# Reading a minibinder's interface with Trichuris gluconokinase

The starting design is a helical minibinder of 63 residues that lies against gluconokinase from Trichuris, mainly through its fourth helix.

Target sequence: MALPAGAVDVSHAISGKGLTLILMGVSGSGKSTIGRALSLKLGIPFLDGDDYHSAFNKAKMCRGEPLSDEERAQWLSIMSRLAQQFHVKQQTVIIGCSALKQQYRQRLVGRREQTTWIFYLHVPLEMAQARLSSRTGHFFKPWLLKSQYEILECPSPNEFHTVTVDASQPITAVVNEICTFLKSLNTTAGEIE

Starting design: SKYAEFVEWIKDPENLDAFQKAFAENMGNLEAQKSFLLSKGLDLSDEDTKKAAELYRWMVEMQ

Predicted structure:
């Protein structure tokens, strides 16, 4: 099945600009699902931060050893380095990462502030709970989700290039909202760059 | 060590859930967290209780 013409237009608008597109939010906000859908629609690679996080953290957690803030920063530096590799090749990449605290986002963005956009996938707690509880192959632990909302430091426009996205919408609507925004960057970039 | 006993204790899935629920309900409350562990026979020091709280925070952030 061929991609819609609008998807090709957005891909052309941001292709070769070396952007880092970060999807952040709590569990149940749709980071991985939306990230994969965007990747498929736009032909842009998606890196799921959970894939890189779990290898390092599994070893520590099996020993009951929490990571310090410094060790957490080292994990984020791996993702940041990967994003930098795409950037220097002028390749746009999508990264999914919960990045619940501002300091985590700062480390992930690194020096690429002007070419990085953060999409905060905003969803009410009750909806995230409903989404997670309905997944058959996933053990849902509501206390972990509630704790994510308690530690979440919501990004603001003053922090970085950030966009709050209404992730309570169906996946297709969320993807379209993000694509509409990405299309607008080409217009803005042509005026300023 | 008492912390090693705690680590062994949470290997049981029901104990893990109990630990997580208690630390979620008492996030940022060291004394309540310590009291919970003591009620399970785990008399952890303040330092080790903080370590358990950081482990819980990691479990939260790895979602």
């Amino acid at each position: 099945m061929a991609l819609p013409a609008g998807a090709v237009d957005v891909s052309h608008a941001i292709s070769g600009k070396g952007l880092t597109l970060i999807l952040m939010g709590v569990s149940g906000s749709g980071k991985s699902t939306i990230g994969r859908a965007l990747s498929l629609k736009l032909g842009i690679p998606f890196l799921d931060g959970d894939d890189y996080h779990s290898a390092f953290n599994k070893a520590k957690m099996c020993r009951g050893e929490p990571l310090s803030d410094e060790e957490r920063a080292q994990w984020l530096s791996i993702m940041s380095r990967l994003a930098q590799q795409f950037h220097v090749k002028q390749q746009t990449v999508i990264i999914g990462c919960s990045a619940l605290k501002q300091q985590y986002r700062q480390r992930l963005v690194g020096r690429r502030e002007q070419t990085t956009w953060i999409f905060y996938l905003h969803v009410p707690l009750e909806m995230a709970q409903a989404r997670l509880s309905s997944r058959t192959g996933h053990f849902f632990k509501p206390w972990l989700l509630k704790s994510q909302y308690e530690i979440l430091e919501c990004p603001s426009p003053n922090e970085f290039h950030t966009v709050t996205v209404d992730a309570s919408q169906p996946i297709t609507a969320v993807v379209n909202e993000i694509c509409t925004f990405l299309k607008s960057l080409n217009t803005t970039a042509g005026e300023i760059e | 060590s008492k912390y090693a006993e705690f680590v062994e204790w949470i290997k049981d899935p029901e104990n893990l859930d109990a630990f997580q629920k208690a630390f979620a309900e008492n996030m940022g409350n060291l004394e309540a967290q310590k009291s919970f562990l003591l009620s399970k026979g785990l008399d952890l020091s303040d330092e080790d209780t903080k370590k358990a709280a950081e482990l819980y925070r990691w479990m939260v952030e790895m979602q």

The fourth helix spans two parts of the target: the region from His53 to Arg72, and a helix carrying Trp143, Leu144 and Ser147. The binder's first helix reaches a target loop at Gly64, while its second meets the target's Lys141 and Trp143. Every structure and effect on binding described here is predicted by computation, not measured.

## The first and fourth helices

Binder Val7 rests against target Gly64, and binder Glu54 against target Pro66. What happens with Val7Ser and Glu54Met together?

The candidate ranks about level with the starting design, and neither replacement is kept. Ser7 only grazes the target's Arg63 and Gly64, while Met54 still lies against Pro66. These positions seem to allow some variety, although opposing effects could be cancelling.

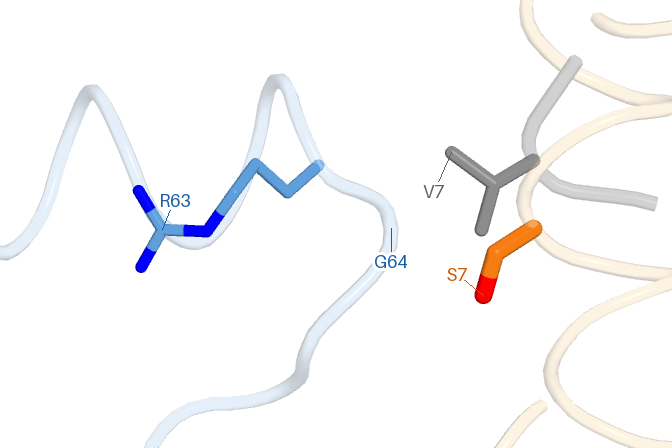
Val7Ser is shown near target Arg63 and Gly64, with the old side chain gray, the new one orange and target residues blue. In every panel, a dashed line is a polar contact in that particular model; the description keeps to bonds found in a majority of the models.

Binder Trp58 sets its broad ring against the target's His53, Asn57 and Leu67. How does Trp58Asp, a small acidic replacement, fare?

It ranks far lower and is dropped. The candidate cannot be placed reliably on the target, so there are no new contacts to read. This version of the binder may depend on the ring's packing to settle into position.

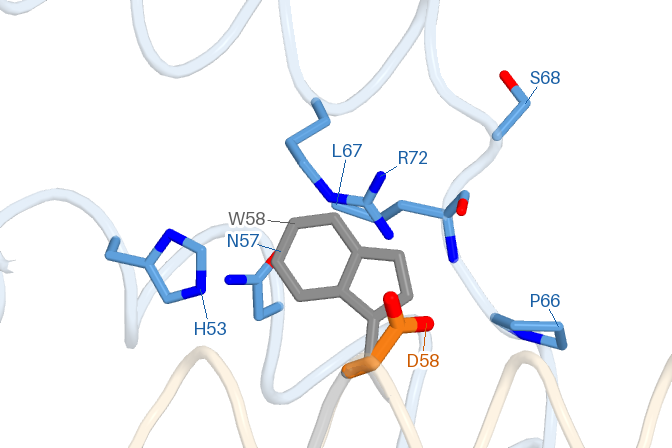
Trp58Asp is overlaid on the earlier design's pose, near target His53, Asn57, Leu67 and Arg72.

## Around target Trp143 and Leu144

Binder Lys21 leans on target Trp143. Binder Tyr56 lies against target Leu144 and Ser147, hydrogen bonding to Ser147 and the backbone of Trp143. What follows from Lys21Glu with Tyr56Phe?

The modelled interface deteriorates sharply, and the pair is discarded. No dependable binding arrangement emerges. Phenylalanine lacks tyrosine's hydrogen-bonding hydroxyl, a plausible cause, but the charge reversal at position 21 could also contribute.

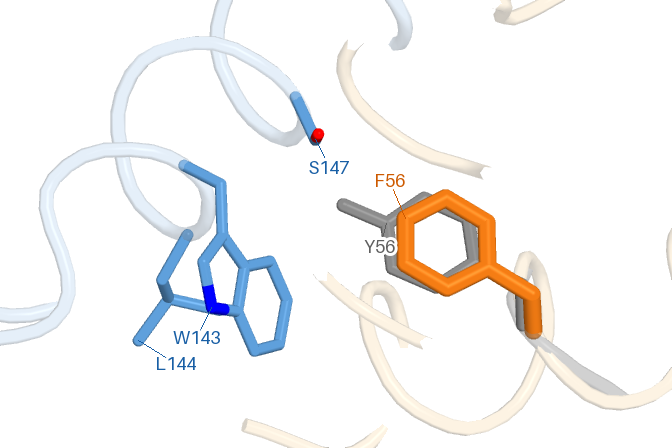
Tyr56Phe is shown with target Trp143, Leu144 and Ser147.

At the binder's tip, Gln63 touches target Leu144 and uses its backbone to hydrogen bond with target Ser27. What does Gln63Met do?

This candidate ranks lower, so glutamine stays. Methionine touches the target's Ser27, Leu144, Leu145 and Gln148, but the hydrogen bond is gone. The wider packing apparently does not make up for it.

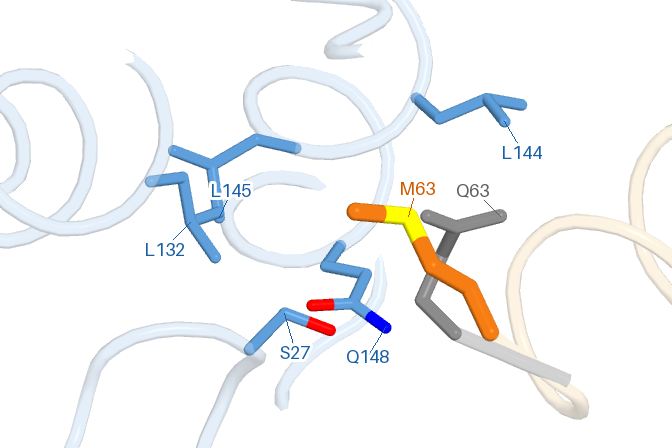
Gln63Met is shown among target Ser27, Leu144, Leu145 and Gln148.

Binder Tyr56 offers both a ring and a hydroxyl to the target's Trp143, Leu144 and Ser147. Where does Tyr56Arg leave the design?

It ranks far lower, leaving the start as the best design so far. Its position on the target is uncertain. Arginine can donate hydrogen bonds, but a flexible, charged chain probably cannot reproduce the fit of a rigid ring with a polar tip.

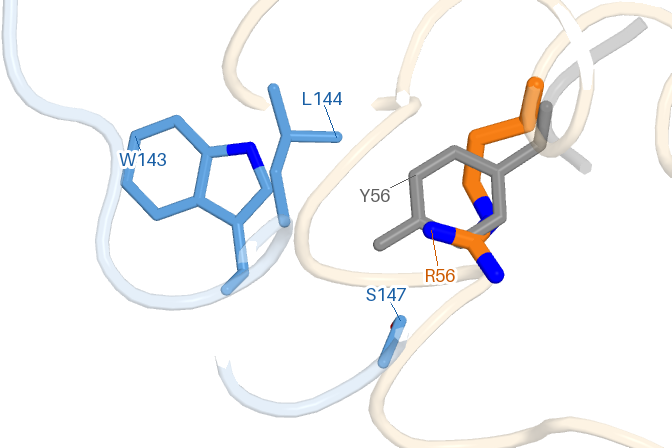
Tyr56Arg is shown beside target Trp143, Leu144 and Ser147.

## The target's Met61 to Arg72 stretch and the binder's tip

Binder Val7 touches target Gly64, and binder Met59 touches target Met61. What comes of combining Val7Gln and Met59Tyr?

The modelled interface improves, and both replacements are carried forward. Gln7 keeps the Gly64 contact and hydrogen bonds to the backbone of target Arg63, while Tyr59 rests on Met61. Elsewhere, binder Glu54 gains a salt bridge with target Arg72. Glutamine's long polar side chain plausibly suits exposed loop backbone, though neither replacement can be credited alone.

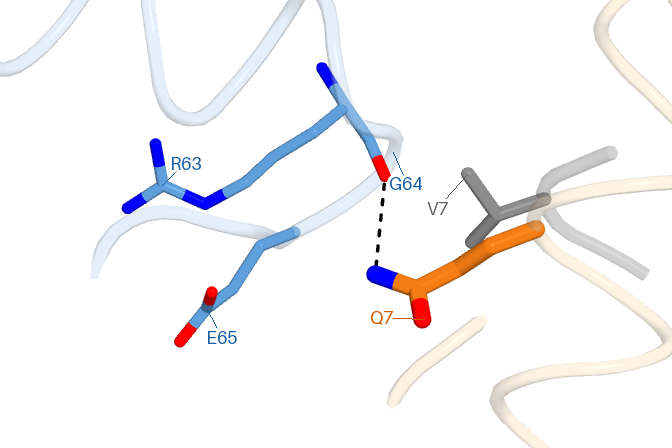
Val7Gln is shown alongside target Arg63, Gly64 and Glu65.

In this new background, binder Gln63 still bonds to target Ser27 and touches target Leu144. How does Gln63Met fare here?

The ranking is essentially unchanged, and the replacement is not adopted. This time Met63 retains the backbone hydrogen bond while touching the target's Ser27, Leu144 and Leu145. Keeping that bond may be why methionine now carries no clear cost.

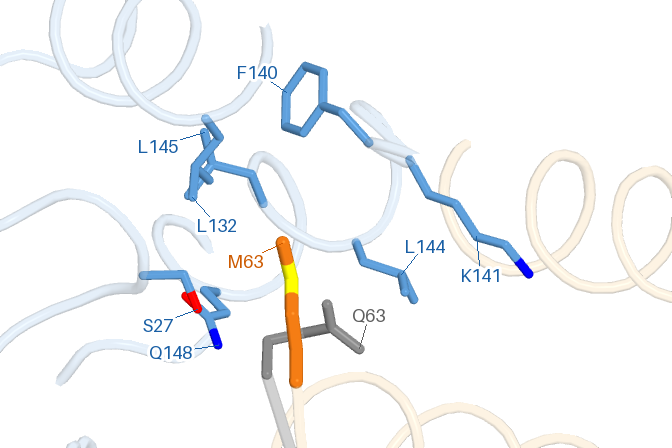
Gln63Met is shown with nearby target residues including Ser27, Leu144 and Leu145.

Binder Trp58 now lies against the target's His53, Met61, Leu67 and Arg72. What does Trp58Asp do in this setting?

The candidate ranks higher and becomes the best design so far. Asp58 touches Met61 and Leu67, hydrogen bonds to the Leu67 backbone and forms a salt bridge with Arg72. The same replacement ranks far lower in the starting design, so Gln7, Tyr59 or both evidently change its value. Perhaps they steady the binder enough for aspartate to make these polar contacts, which demand more precise geometry than packing does.

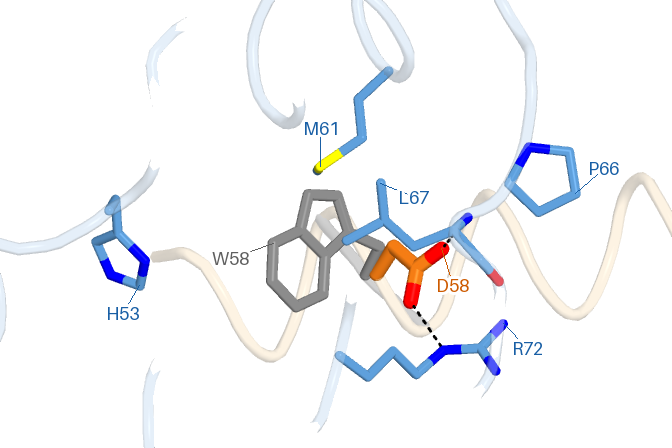
Trp58Asp is shown among target His53, Met61, Leu67 and Arg72.

## The second helix

Binder Gln20 both lies against target Trp143 and hydrogen bonds to it. What is the effect of Gln20Leu?

The modelled interface deteriorates greatly, and glutamine is retained. Leu20 touches target Leu144 instead, and binder Tyr56 loses its bond to the Trp143 backbone. The glutamine amide therefore seems to help hold a larger network in place.

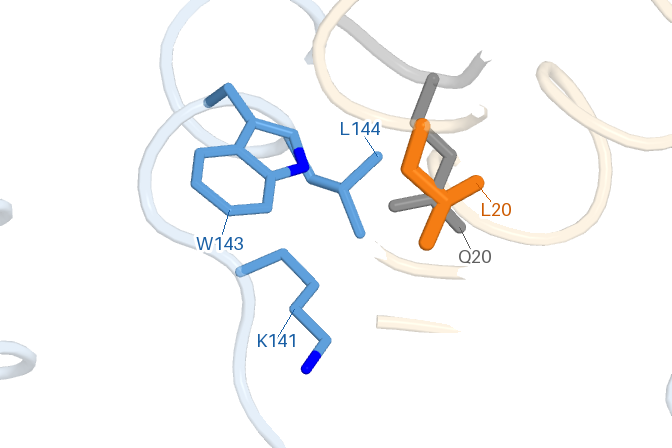
Gln20Leu is shown near target Lys141, Trp143 and Leu144.

Methionine is unbranched and closer to glutamine in shape. How does Gln20Met behave at the same contact with target Trp143?

It ranks lower than the best design so far and is also dropped. Met20 merely brushes the target's Trp143 and Leu144. Neither nonpolar replacement preserves the hydrogen bond, which suggests that this position needs polar chemistry as well as reach.

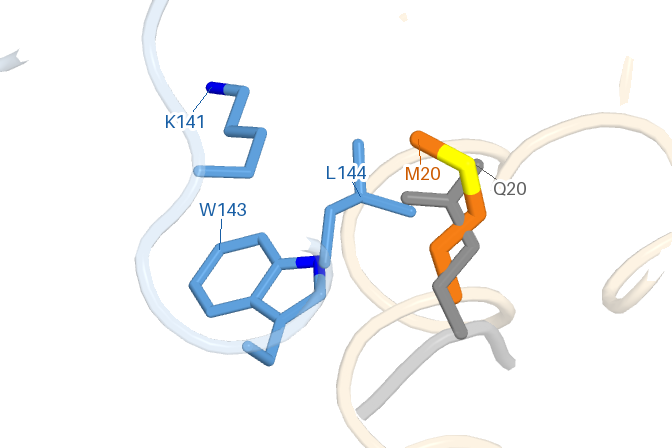
Gln20Met is shown near target Lys141, Trp143 and Leu144.

## Binder position 58 and the flanking contacts

Binder Gln7 bonds to the backbone of target Arg63 and touches Gly64, while binder Asp58 engages target Met61, Leu67 and Arg72. What happens with Gln7Ala plus Asp58Trp?

The pair ranks lower and is set aside. Ala7 scarcely reaches the loop, and Trp58 touches the same residues as aspartate without its hydrogen bond or salt bridge. Target Met61 also loses a backbone hydrogen bond from binder Tyr59 and contact with binder Met62. Lost polar contacts are the likely cause, though alanine's share is unclear.

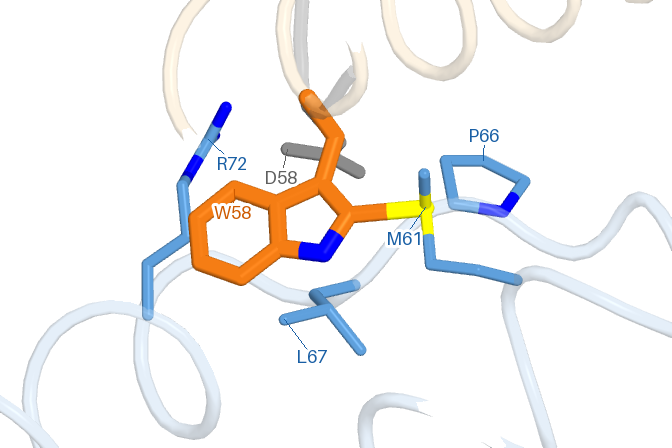
Asp58Trp is shown with target Met61, Pro66, Leu67 and Arg72.

Met27, in a binder loop, rests against target Ser147 and Ile151, and binder Asp58 has its bonds to target Leu67 and Arg72. What about Met27Leu with Asp58Trp?

The modelled interface deteriorates, so neither is kept. Leu27 touches target Glu150 instead, and Trp58 again offers only packing against target Met61, Leu67 and Arg72. This fits a preference for aspartate in this background and says little about leucine alone.

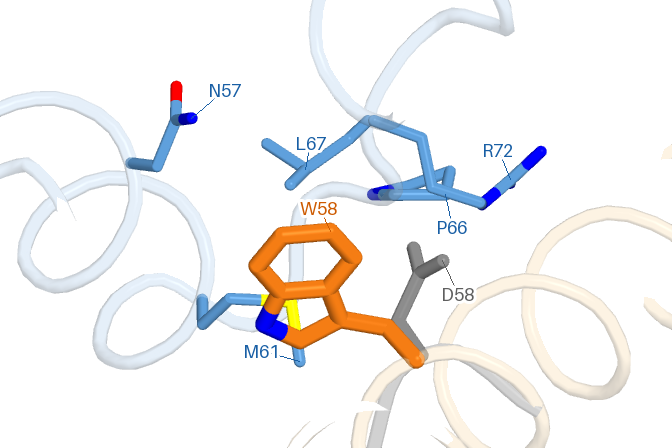
Asp58Trp is shown with target Asn57, Met61, Leu67 and Arg72.

## Near the binder's amino terminus

Binder Ala4, early in the first helix, makes no lasting contact with the target. What does Ala4Pro change?

The candidate ranks higher, and proline joins the best design so far. Pro4 has no persistent target contact either, so the contacts do not explain the gain. Proline restricts the backbone and might shape the start of the helix, but that is conjecture.

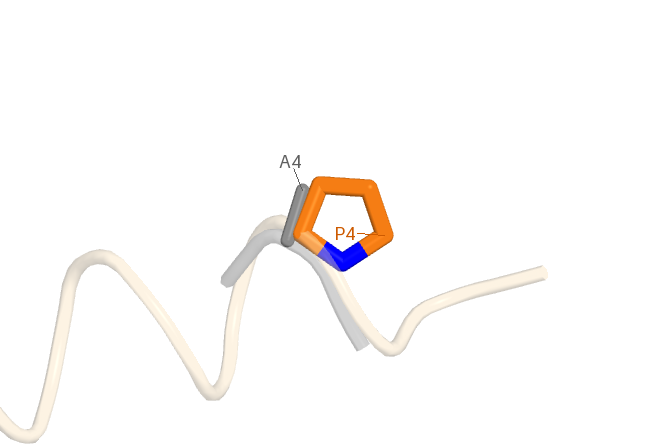
Ala4Pro is shown with no target residue close enough to be drawn.

## The target's Lys141 to Ser147 stretch

Binder Asp17 forms a salt bridge with target Lys141 and touches target Trp143. How does Asp17Leu compare?

It ranks lower, and aspartate remains. Leu17 lies against both target residues but cannot pair with the lysine's charge, so the missing salt bridge probably accounts for the decline.

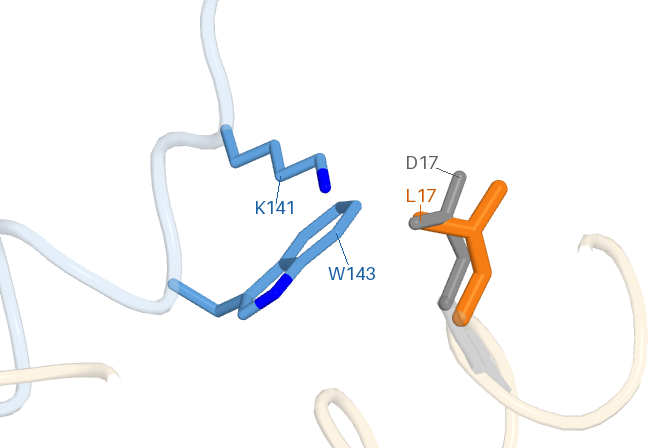
Asp17Leu is shown beside target Lys141 and Trp143.

Binder Tyr56 still rests against target Leu144 and bonds to target Ser147 and the Trp143 backbone. What results from Tyr56Asn?

The modelled interface deteriorates severely, and tyrosine is kept. Asn56 makes no sustained target contact, and binder Gln20 loses its hydrogen bond to Trp143. Binder Ala24 now touches Trp143, and binder Glu61 forms a salt bridge with target Lys101, but these gains do not compensate. Asparagine is probably too short to take the ring's place.

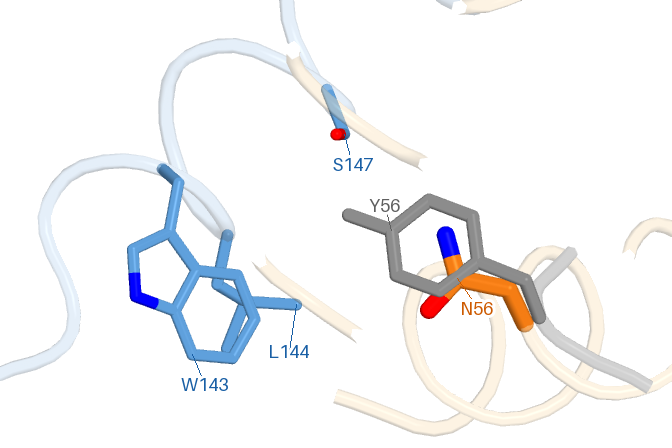
Tyr56Asn is shown near target Trp143, Leu144 and Ser147.

## The whole interface

The best design overall carries Ala4Pro, Val7Gln, Trp58Asp and Met59Tyr. It ranks far higher than the start, and its interface is predicted with confidence.

Final design: SKYPEFQEWIKDPENLDAFQKAFAENMGNLEAQKSFLLSKGLDLSDEDTKKAAELYRDYVEMQ

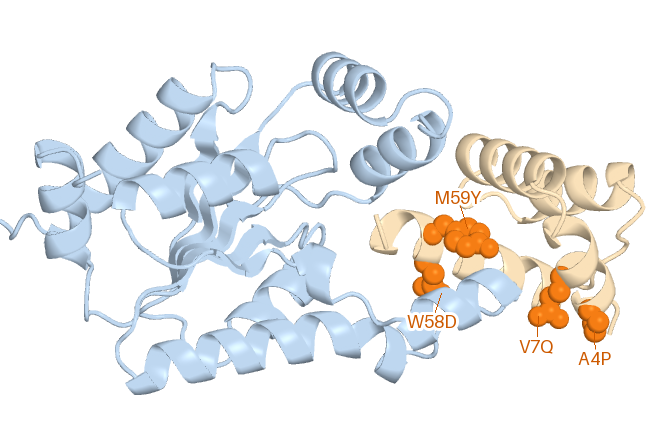
The final complex is shown with the target pale blue, the binder pale orange and the side chains that differ from the start as orange spheres.

The predictions favor a binder that surrounds target Trp143 with specific polar partners: tyrosine at binder position 56 for packing and hydrogen bonds, glutamine at 20 to bond with Trp143, and aspartate at 17 to pair with target Lys141. Tyr56 and Gln20 appear to support each other, since replacing either can cost the other a hydrogen bond.

Across the interface, they favor aspartate at binder position 58, facing target Arg72 and the Leu67 backbone, but this preference appears only in designs carrying Gln7 and Tyr59. Proline is favored at binder position 4 for reasons that remain unclear, while methionine at 63 brings no predicted gain. The changes to avoid in the binder are arginine or asparagine at 56, the combination of Glu21 and Phe56, and nonpolar replacements at 17 or 20.